Student: The target is the HTH LytTR-type domain-containing protein from Runella sp.

Target sequence: MIALTQPNLPAFTQLSLLGGHVRIDFCDIVFIEGQGNYTKFHTREGQRILTSKSLSFYRETLPAEFLRVHKSYFVNSLFIKALDKEVVLLTNEVSIPVSRRRRREIKLQTSLQKI

Starting binder: MFKLTEKVFDDVKKVAKKLDKKGKINFKDKKEVKKVLKKYEKVAIKHGMSKKDYKKVAKVFVRALRKRKKSIFSAGEVANSMLGLLRLFEVFNQ

Folding the sequences together gives this model.
């Protein structure tokens, strides 16, 4: 039983994986996890897609809404539920660690807090 | 109070479709950037964001896209980037 936590998102851009055999909308990717020389994409529908490229390979292709919150994680800001000092809580209830240095960088990058 | 609702997504989609008809967007061209920012300003204000708050979102938006190695973006790339920042605005201003 999964409540709809996100409205329908525009799917204007796609990422092509595994030599073009897997295409996924960036709006369907919740977060991206690096594992050594591999990268795992976690989708909104619960799919996990493993590729043989490192996280750094995708850094140049990821849209600006993907935030590097940890050396091993990019999160899609569209799916952020809350940002704590130590953790990013996502709308799928996954918690992703955020380092002190990267939290500072995100705060500076997104200086959107109310006064 | 601004919230990223389905109606916001619908309005962003409409803006993106209009921009897409004009081709890709050159973020080095100040006139093109100004047009994009003005169209999304209308969406943000329609849905309860103040002009002051939108200025903050717009500044971050332009900075984020200008940090990319490319200066030419599709309307969809621009729309997705704006949606992400609107979500962050909602999260940080709850």
């Amino acid at each position: 039983m999964i409540a709809l936590t996100q409205p329908n998102l525009p799917a204007f851009t796609q990422l092509s994986l595994l030599g073009g055999h897997v295409r996924i909308d960036f709006c369907d990717i919740v977060f991206i996890e690096g594992q050594g020389n591999y990268t795992k994409f976690h989708t909104r529908e619960g799919q996990r897609i493993l590729t043989s490229k490192s996280l750094s390979f995708y850094r140049e292709t990821l849209p600006a809404e993907f935030l590097r919150v940890h050396k091993s994680y990019f999160v899609n800001s569209l799916f952020i539920k809350a940002l704590d000092k130590e953790v990013v809580l996502l709308t799928n209830e996954v918690s992703i660690p955020v380092s002190r240095r990267r939290r500072r960088e995100i705060k500076l990058q997104t200086s959107l807090q109310k006064i | 109070m601004f919230k990223l609702t389905e109606k916001v997504f619908d309005d962003v989609k409409k803006v993106a479709k209009k921009l897409d008809k004009k081709g890709k967007i050159n973020f080095k061209d100040k006139k093109e950037v100004k047009k994009v920012l003005k169209k999304y300003e209308k969406v943000a204000i329609k849905h309860g964001m103040s002009k002051k708050d939108y200025k903050k979102v717009a500044k971050v938006f332009v900075r984020a896209l200008r940090k990319r190695k490319k200066s030419i973006f599709s309307a969809g790339e621009v729309a997705n980037s704006m949606l992400g920042l609107l979500r962050l605005f909602e999260v940080f201003n709850q």

Tutor: Every complex discussed here is a computed model, so the binding outcomes are predictions too, not measurements.

Student: What do the binder edits L4I, in a loop, and G76K, in helix 4, do?

Tutor: Together they are predicted to be harmful. Neither the starting binder nor this mutant can be placed reliably on the target, so contacts cannot say why. The start remains the template, the best design so far, on which each mutant is built.

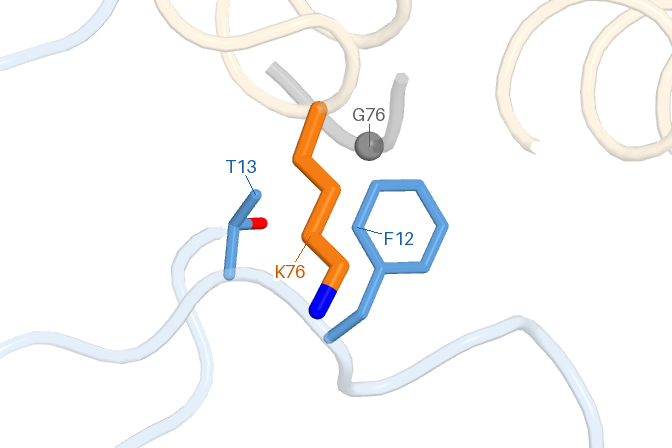
Binder edit G76K, with the old residue gray, the new one orange, and target F12 and T13 blue. These views use one predicted model apiece and draw its polar contacts as dashes; the text counts only contacts that most of the models share.

Student: What about L83M and F89L in helix 4?

Tutor: This pair is also predicted to be harmful and is dropped. Both positions stay hydrophobic, but there is still no dependable binding arrangement to interpret.

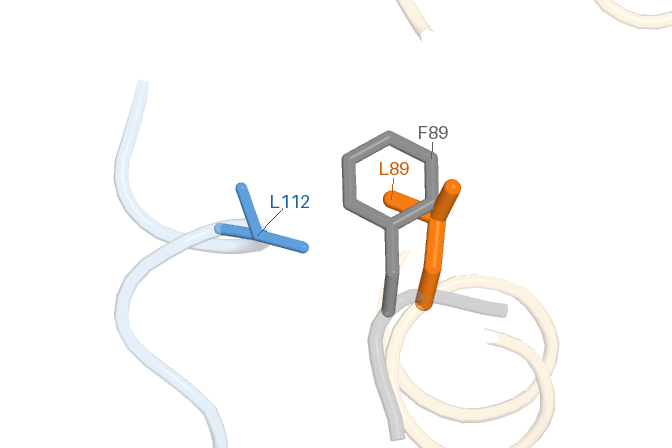
Binder edit F89L with target L112.

Student: And R68M in a loop, with A79S in helix 4?

Tutor: These edits are predicted to be helpful, and the mutant becomes the template. Where no contacts could be assigned before, binder M68 rests against target P63 and A64, while binder S79 finds no consistent partner. Methionine plausibly suits that nonpolar patch better than charged arginine, though either edit could contribute.

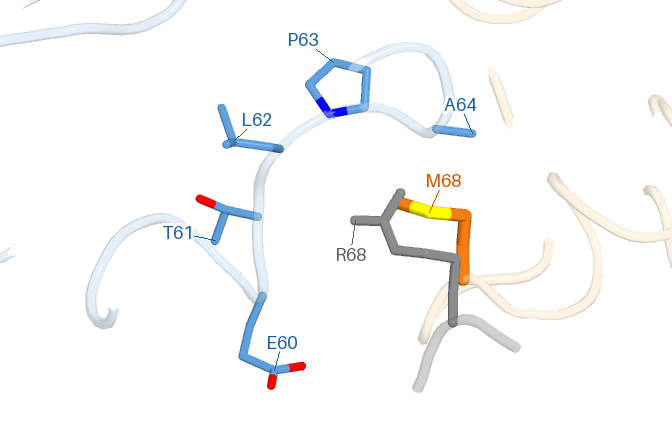
Binder edit R68M with target L62, P63 and A64.

Student: How does K13R in helix 1 fare?

Tutor: It is predicted to be harmless, with no real gain, so the template stays. Lysine grazes target N8, and arginine keeps the charge while only brushing target P7, N8 and L9.

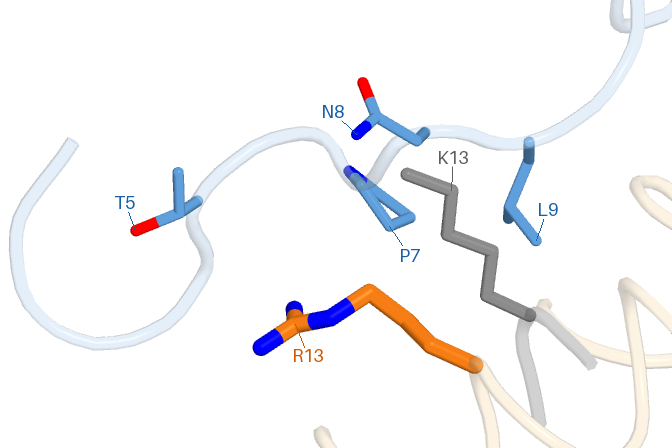
Binder edit K13R with target P7, N8 and L9.

Student: What happens with F9A, in the same helix?

Tutor: That edit is predicted to be very harmful and is discarded. Binder F9 lies against target P7 and L78, and with alanine the binder loses its defined placement. The large ring probably supplies hydrophobic contact that a methyl group cannot.

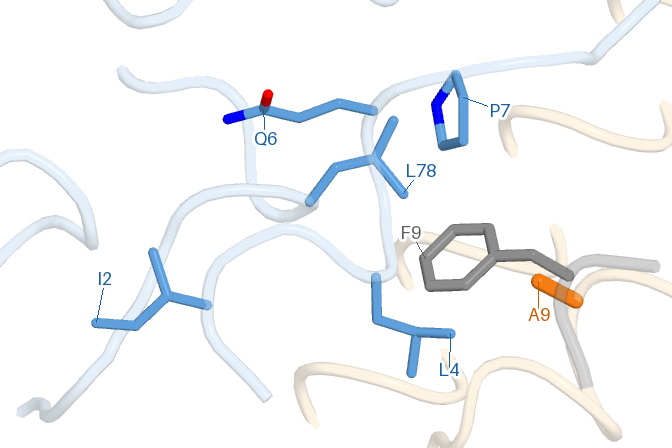
Binder edit F9A with target P7 and L78.

Student: And L4M in the loop, with S81N in helix 4?

Tutor: They are predicted to be very harmful, so the template holds. Binder L4 only skims target L78, and binder S81 skims target A64 and E65, yet the mutant has no reliable placement. Such light contacts do not explain so large a loss.

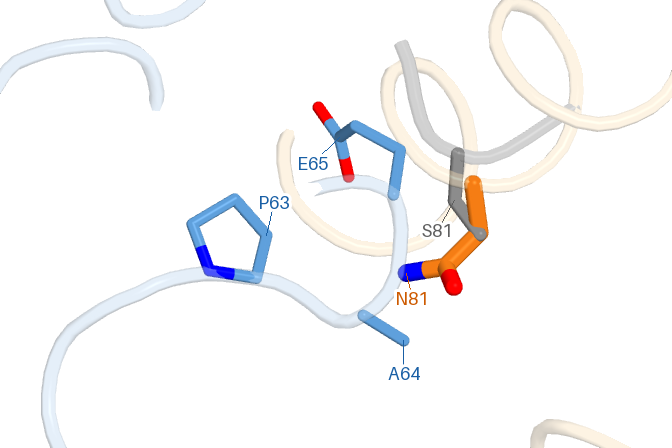
Binder edit S81N with target P63, A64 and E65.

Student: What comes of V60L in helix 3, together with M68L?

Tutor: The combination is predicted to be harmful and is not kept. Binder L60 adds target Q109 to valine's contacts with target T110 and L112. Binder L68, however, only grazes target L62 and A64, where methionine sits against P63 and A64. That looser fit may be the cost, but the edits are not separated.

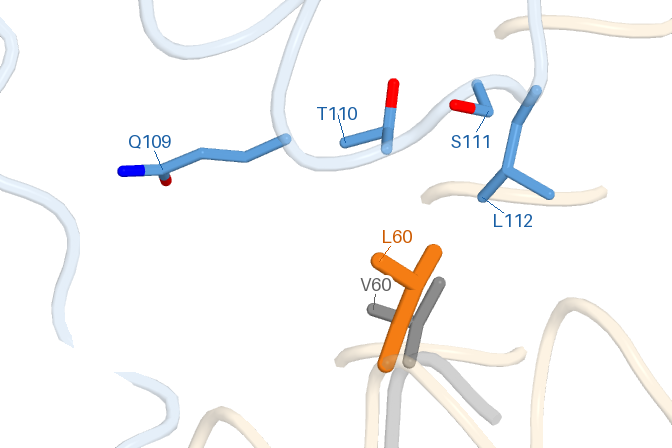
Binder edit V60L with target Q109, T110 and L112.

Student: How about M68V with R87L in helix 4?

Tutor: These are predicted to be very harmful, and neither stays. In the template, M68 meets target P63 and A64, while R87 leans on target L78 and hydrogen-bonds to its backbone. The mutant's placement is uncertain. Valine has less reach and leucine's side chain cannot hydrogen-bond, so either could be responsible.

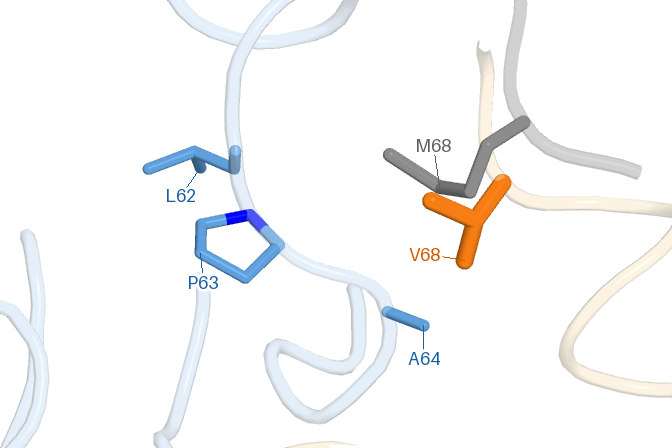
Binder edit M68V, laid onto the template's pose, with target L62, P63 and A64.

Student: What do L4I and L83K do together?

Tutor: They are predicted to be very harmful and are set aside. Binder L4 brushes target L78 and binder L83 nestles against target L9, whereas the mutant finds no clear fit. A charge beside that leucine may be costly, although L4I could share the blame.

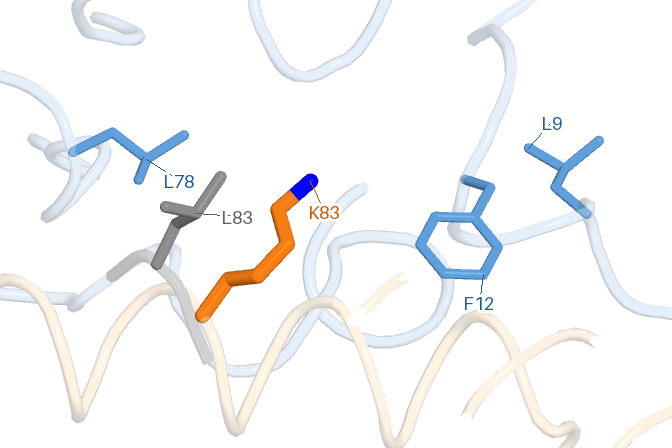
Binder edit L83K with target L9, F12 and L78.

Student: And V91M alone, in helix 4?

Tutor: It is predicted to be very harmful, so valine stays. Binder V91 fits against target I80 and A82, and methionine leaves the complex poorly defined. Both side chains are hydrophobic, which suggests that this spot needs a compact shape as well.

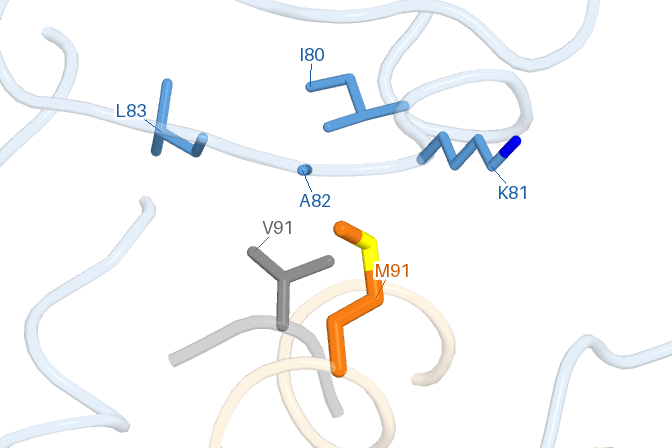
Binder edit V91M with target I80, K81 and A82.

Student: What if K13R comes with R87N?

Tutor: This pair is predicted to be helpful, and both enter the template. Binder N87 keeps arginine's contact with target L78 and extends the backbone hydrogen bonding from L78 alone to S77, L78 and I80. Binder R13 only grazes target N8 and P10, while binder F92 gains contact with target Q113. Since K13R alone changes little, R87N probably drives the gain, its short amide both donating and accepting hydrogen bonds.

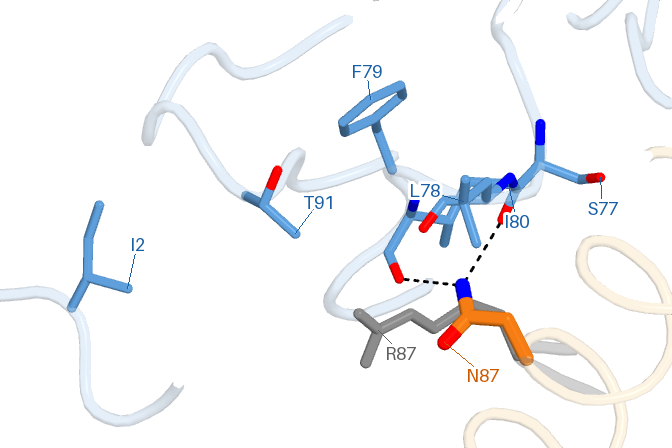
Binder edit R87N with target S77, L78 and I80.

Student: How do A64M in helix 3 and F92L in helix 4 turn out?

Tutor: They are predicted to be helpful and are carried forward. Binder M64 settles against target A64, which the binder's alanine scarcely reaches. Binder L92 retains phenylalanine's contact with target L83 but not Q113, and binder S81 gains a hydrogen bond to target E65. Better filling by methionine is plausible, but neither edit is isolated.

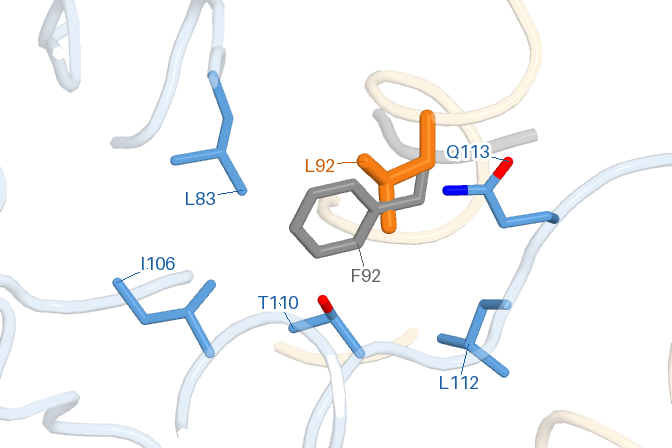
Binder edit F92L with target L83 and Q113.

Student: What about F9H with L88E in helix 4?

Tutor: Those edits are predicted to be very harmful and are rejected. Template F9 touches target A3 and L78, and template L88 touches target T110, while the mutant cannot be positioned with confidence. Both edits make a hydrophobic contact residue more polar, which may make burial costly.

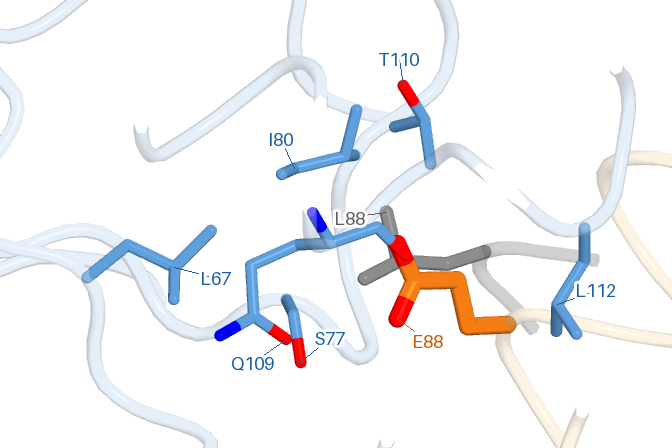
Binder edit L88E with target I80, Q109 and T110.

Student: And D20W in helix 1, with A75S in helix 4?

Tutor: The pair is predicted to be harmful, leaving the template unchanged. Binder position 20 trades a faint contact with target F12 for one with P10. Binder S75 brushes target F12, where alanine has no lasting contact. These marginal changes offer no clear explanation.

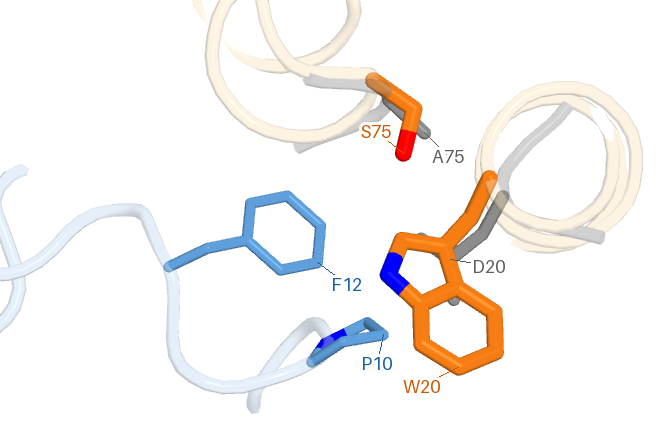
Binder edits D20W and A75S with target P10 and F12.

Student: What does N80M do in helix 4?

Tutor: It is predicted to be very helpful and joins the template. Asparagine only skims target T13, C27 and E65, whereas methionine presses against C27 and E65. Its flexible, nonpolar chain likely suits the cysteine and the glutamate's carbon stem.

Elsewhere, binder D53 gains a salt bridge to target K114, and binder V60 and R63 settle against target L108. Binder R63 loses its hydrogen bond to that residue's backbone, and binder M68 loses target P63. The benefit may therefore include a wider adjustment of the interface.

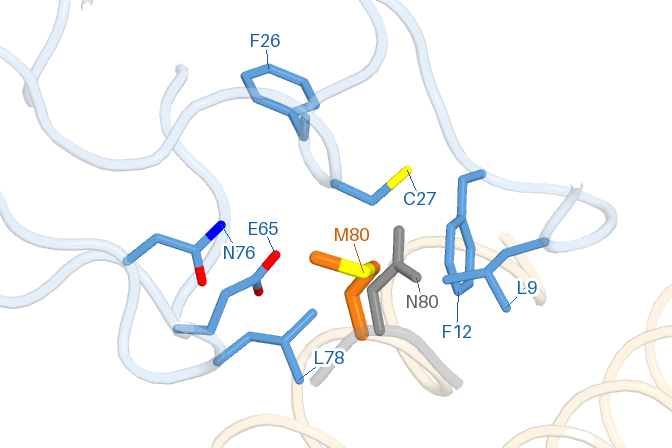
Binder edit N80M with target F26, C27 and E65.

Student: How does F9Y compare?

Tutor: This edit is predicted to be harmless but no improvement, so the template keeps F9. Tyrosine preserves the contact with target L78 and adds P7, and binder M68 regains target P63. Retaining the large ring seems sufficient.

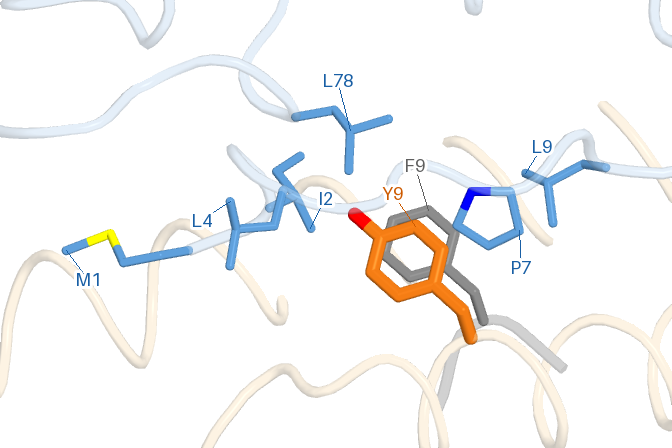
Binder edit F9Y with target P7 and L78.

Student: And K56F in helix 3, with M80K?

Tutor: Together they are predicted to be very harmful and are dropped. Binder K56 hydrogen-bonds to the backbone of target S111, which phenylalanine merely grazes. Binder K80 keeps target C27 and loses E65, adding a hydrogen bond to T13 and a salt bridge to D25.

Binder V60 gains target T110, and the backbone of binder G84 hydrogen-bonds to target S77. However, binder V60 and R63 lose target L108, and binder M64 loses target Q109. The new polar contacts apparently do not repay the losses, though neither edit can be blamed alone.

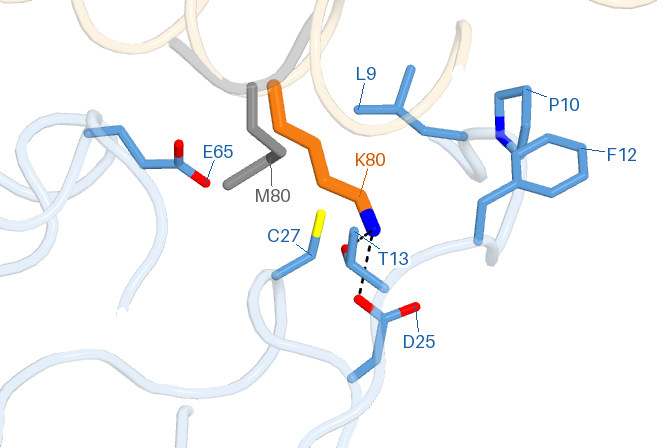
Binder edit M80K with target T13, D25, C27 and E65.

Student: Which design is best overall?

Tutor: The template carrying K13R, A64M, R68M, A79S, N80M, R87N and F92L is predicted to be far better than the start, with a confidently modeled interface.

Its sequence: MFKLTEKVFDDVRKVAKKLDKKGKINFKDKKEVKKVLKKYEKVAIKHGMSKKDYKKVAKVFVRMLRKMKKSIFSAGEVSMSMLGLLNLFEVLNQ

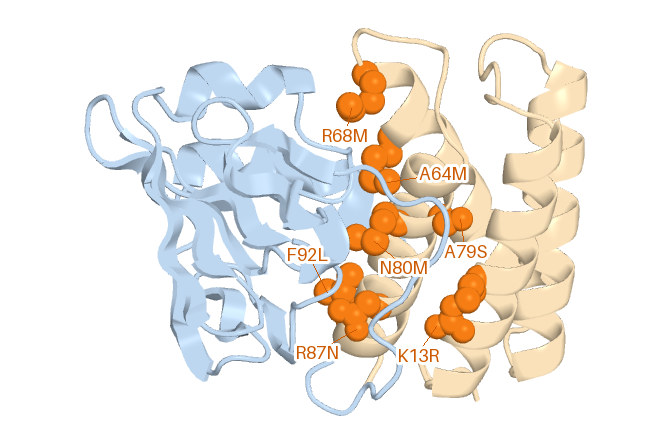
The final complex, with the target pale blue, the binder pale orange, and side chains that differ from the start as orange spheres.

Student: So what does this target want from a binder?

Tutor: The predictions favor well-fitted hydrophobic side chains combined with hydrogen bonds to the target's backbone. On binder helix 4, that means methionine at 80 against target C27 and E65, asparagine at 87 along target S77, L78 and I80, and compact valine at 91 against target I80 to A82. On helix 1, they favor phenylalanine or tyrosine at 9 against target L78.

Evidence from paired edits is less direct, but it supports binder methionines at 64 and 68 around target A64, and leucines at 83, 88 and 92. It also supports keeping binder K56 and S81, which hydrogen-bond to target S111 and E65 respectively.

The predictions argue against removing the ring at binder position 9 or lengthening 91. More tentatively, they disfavor shortening 68 or placing charges at 80, 83 and 88, even where a new salt bridge can form.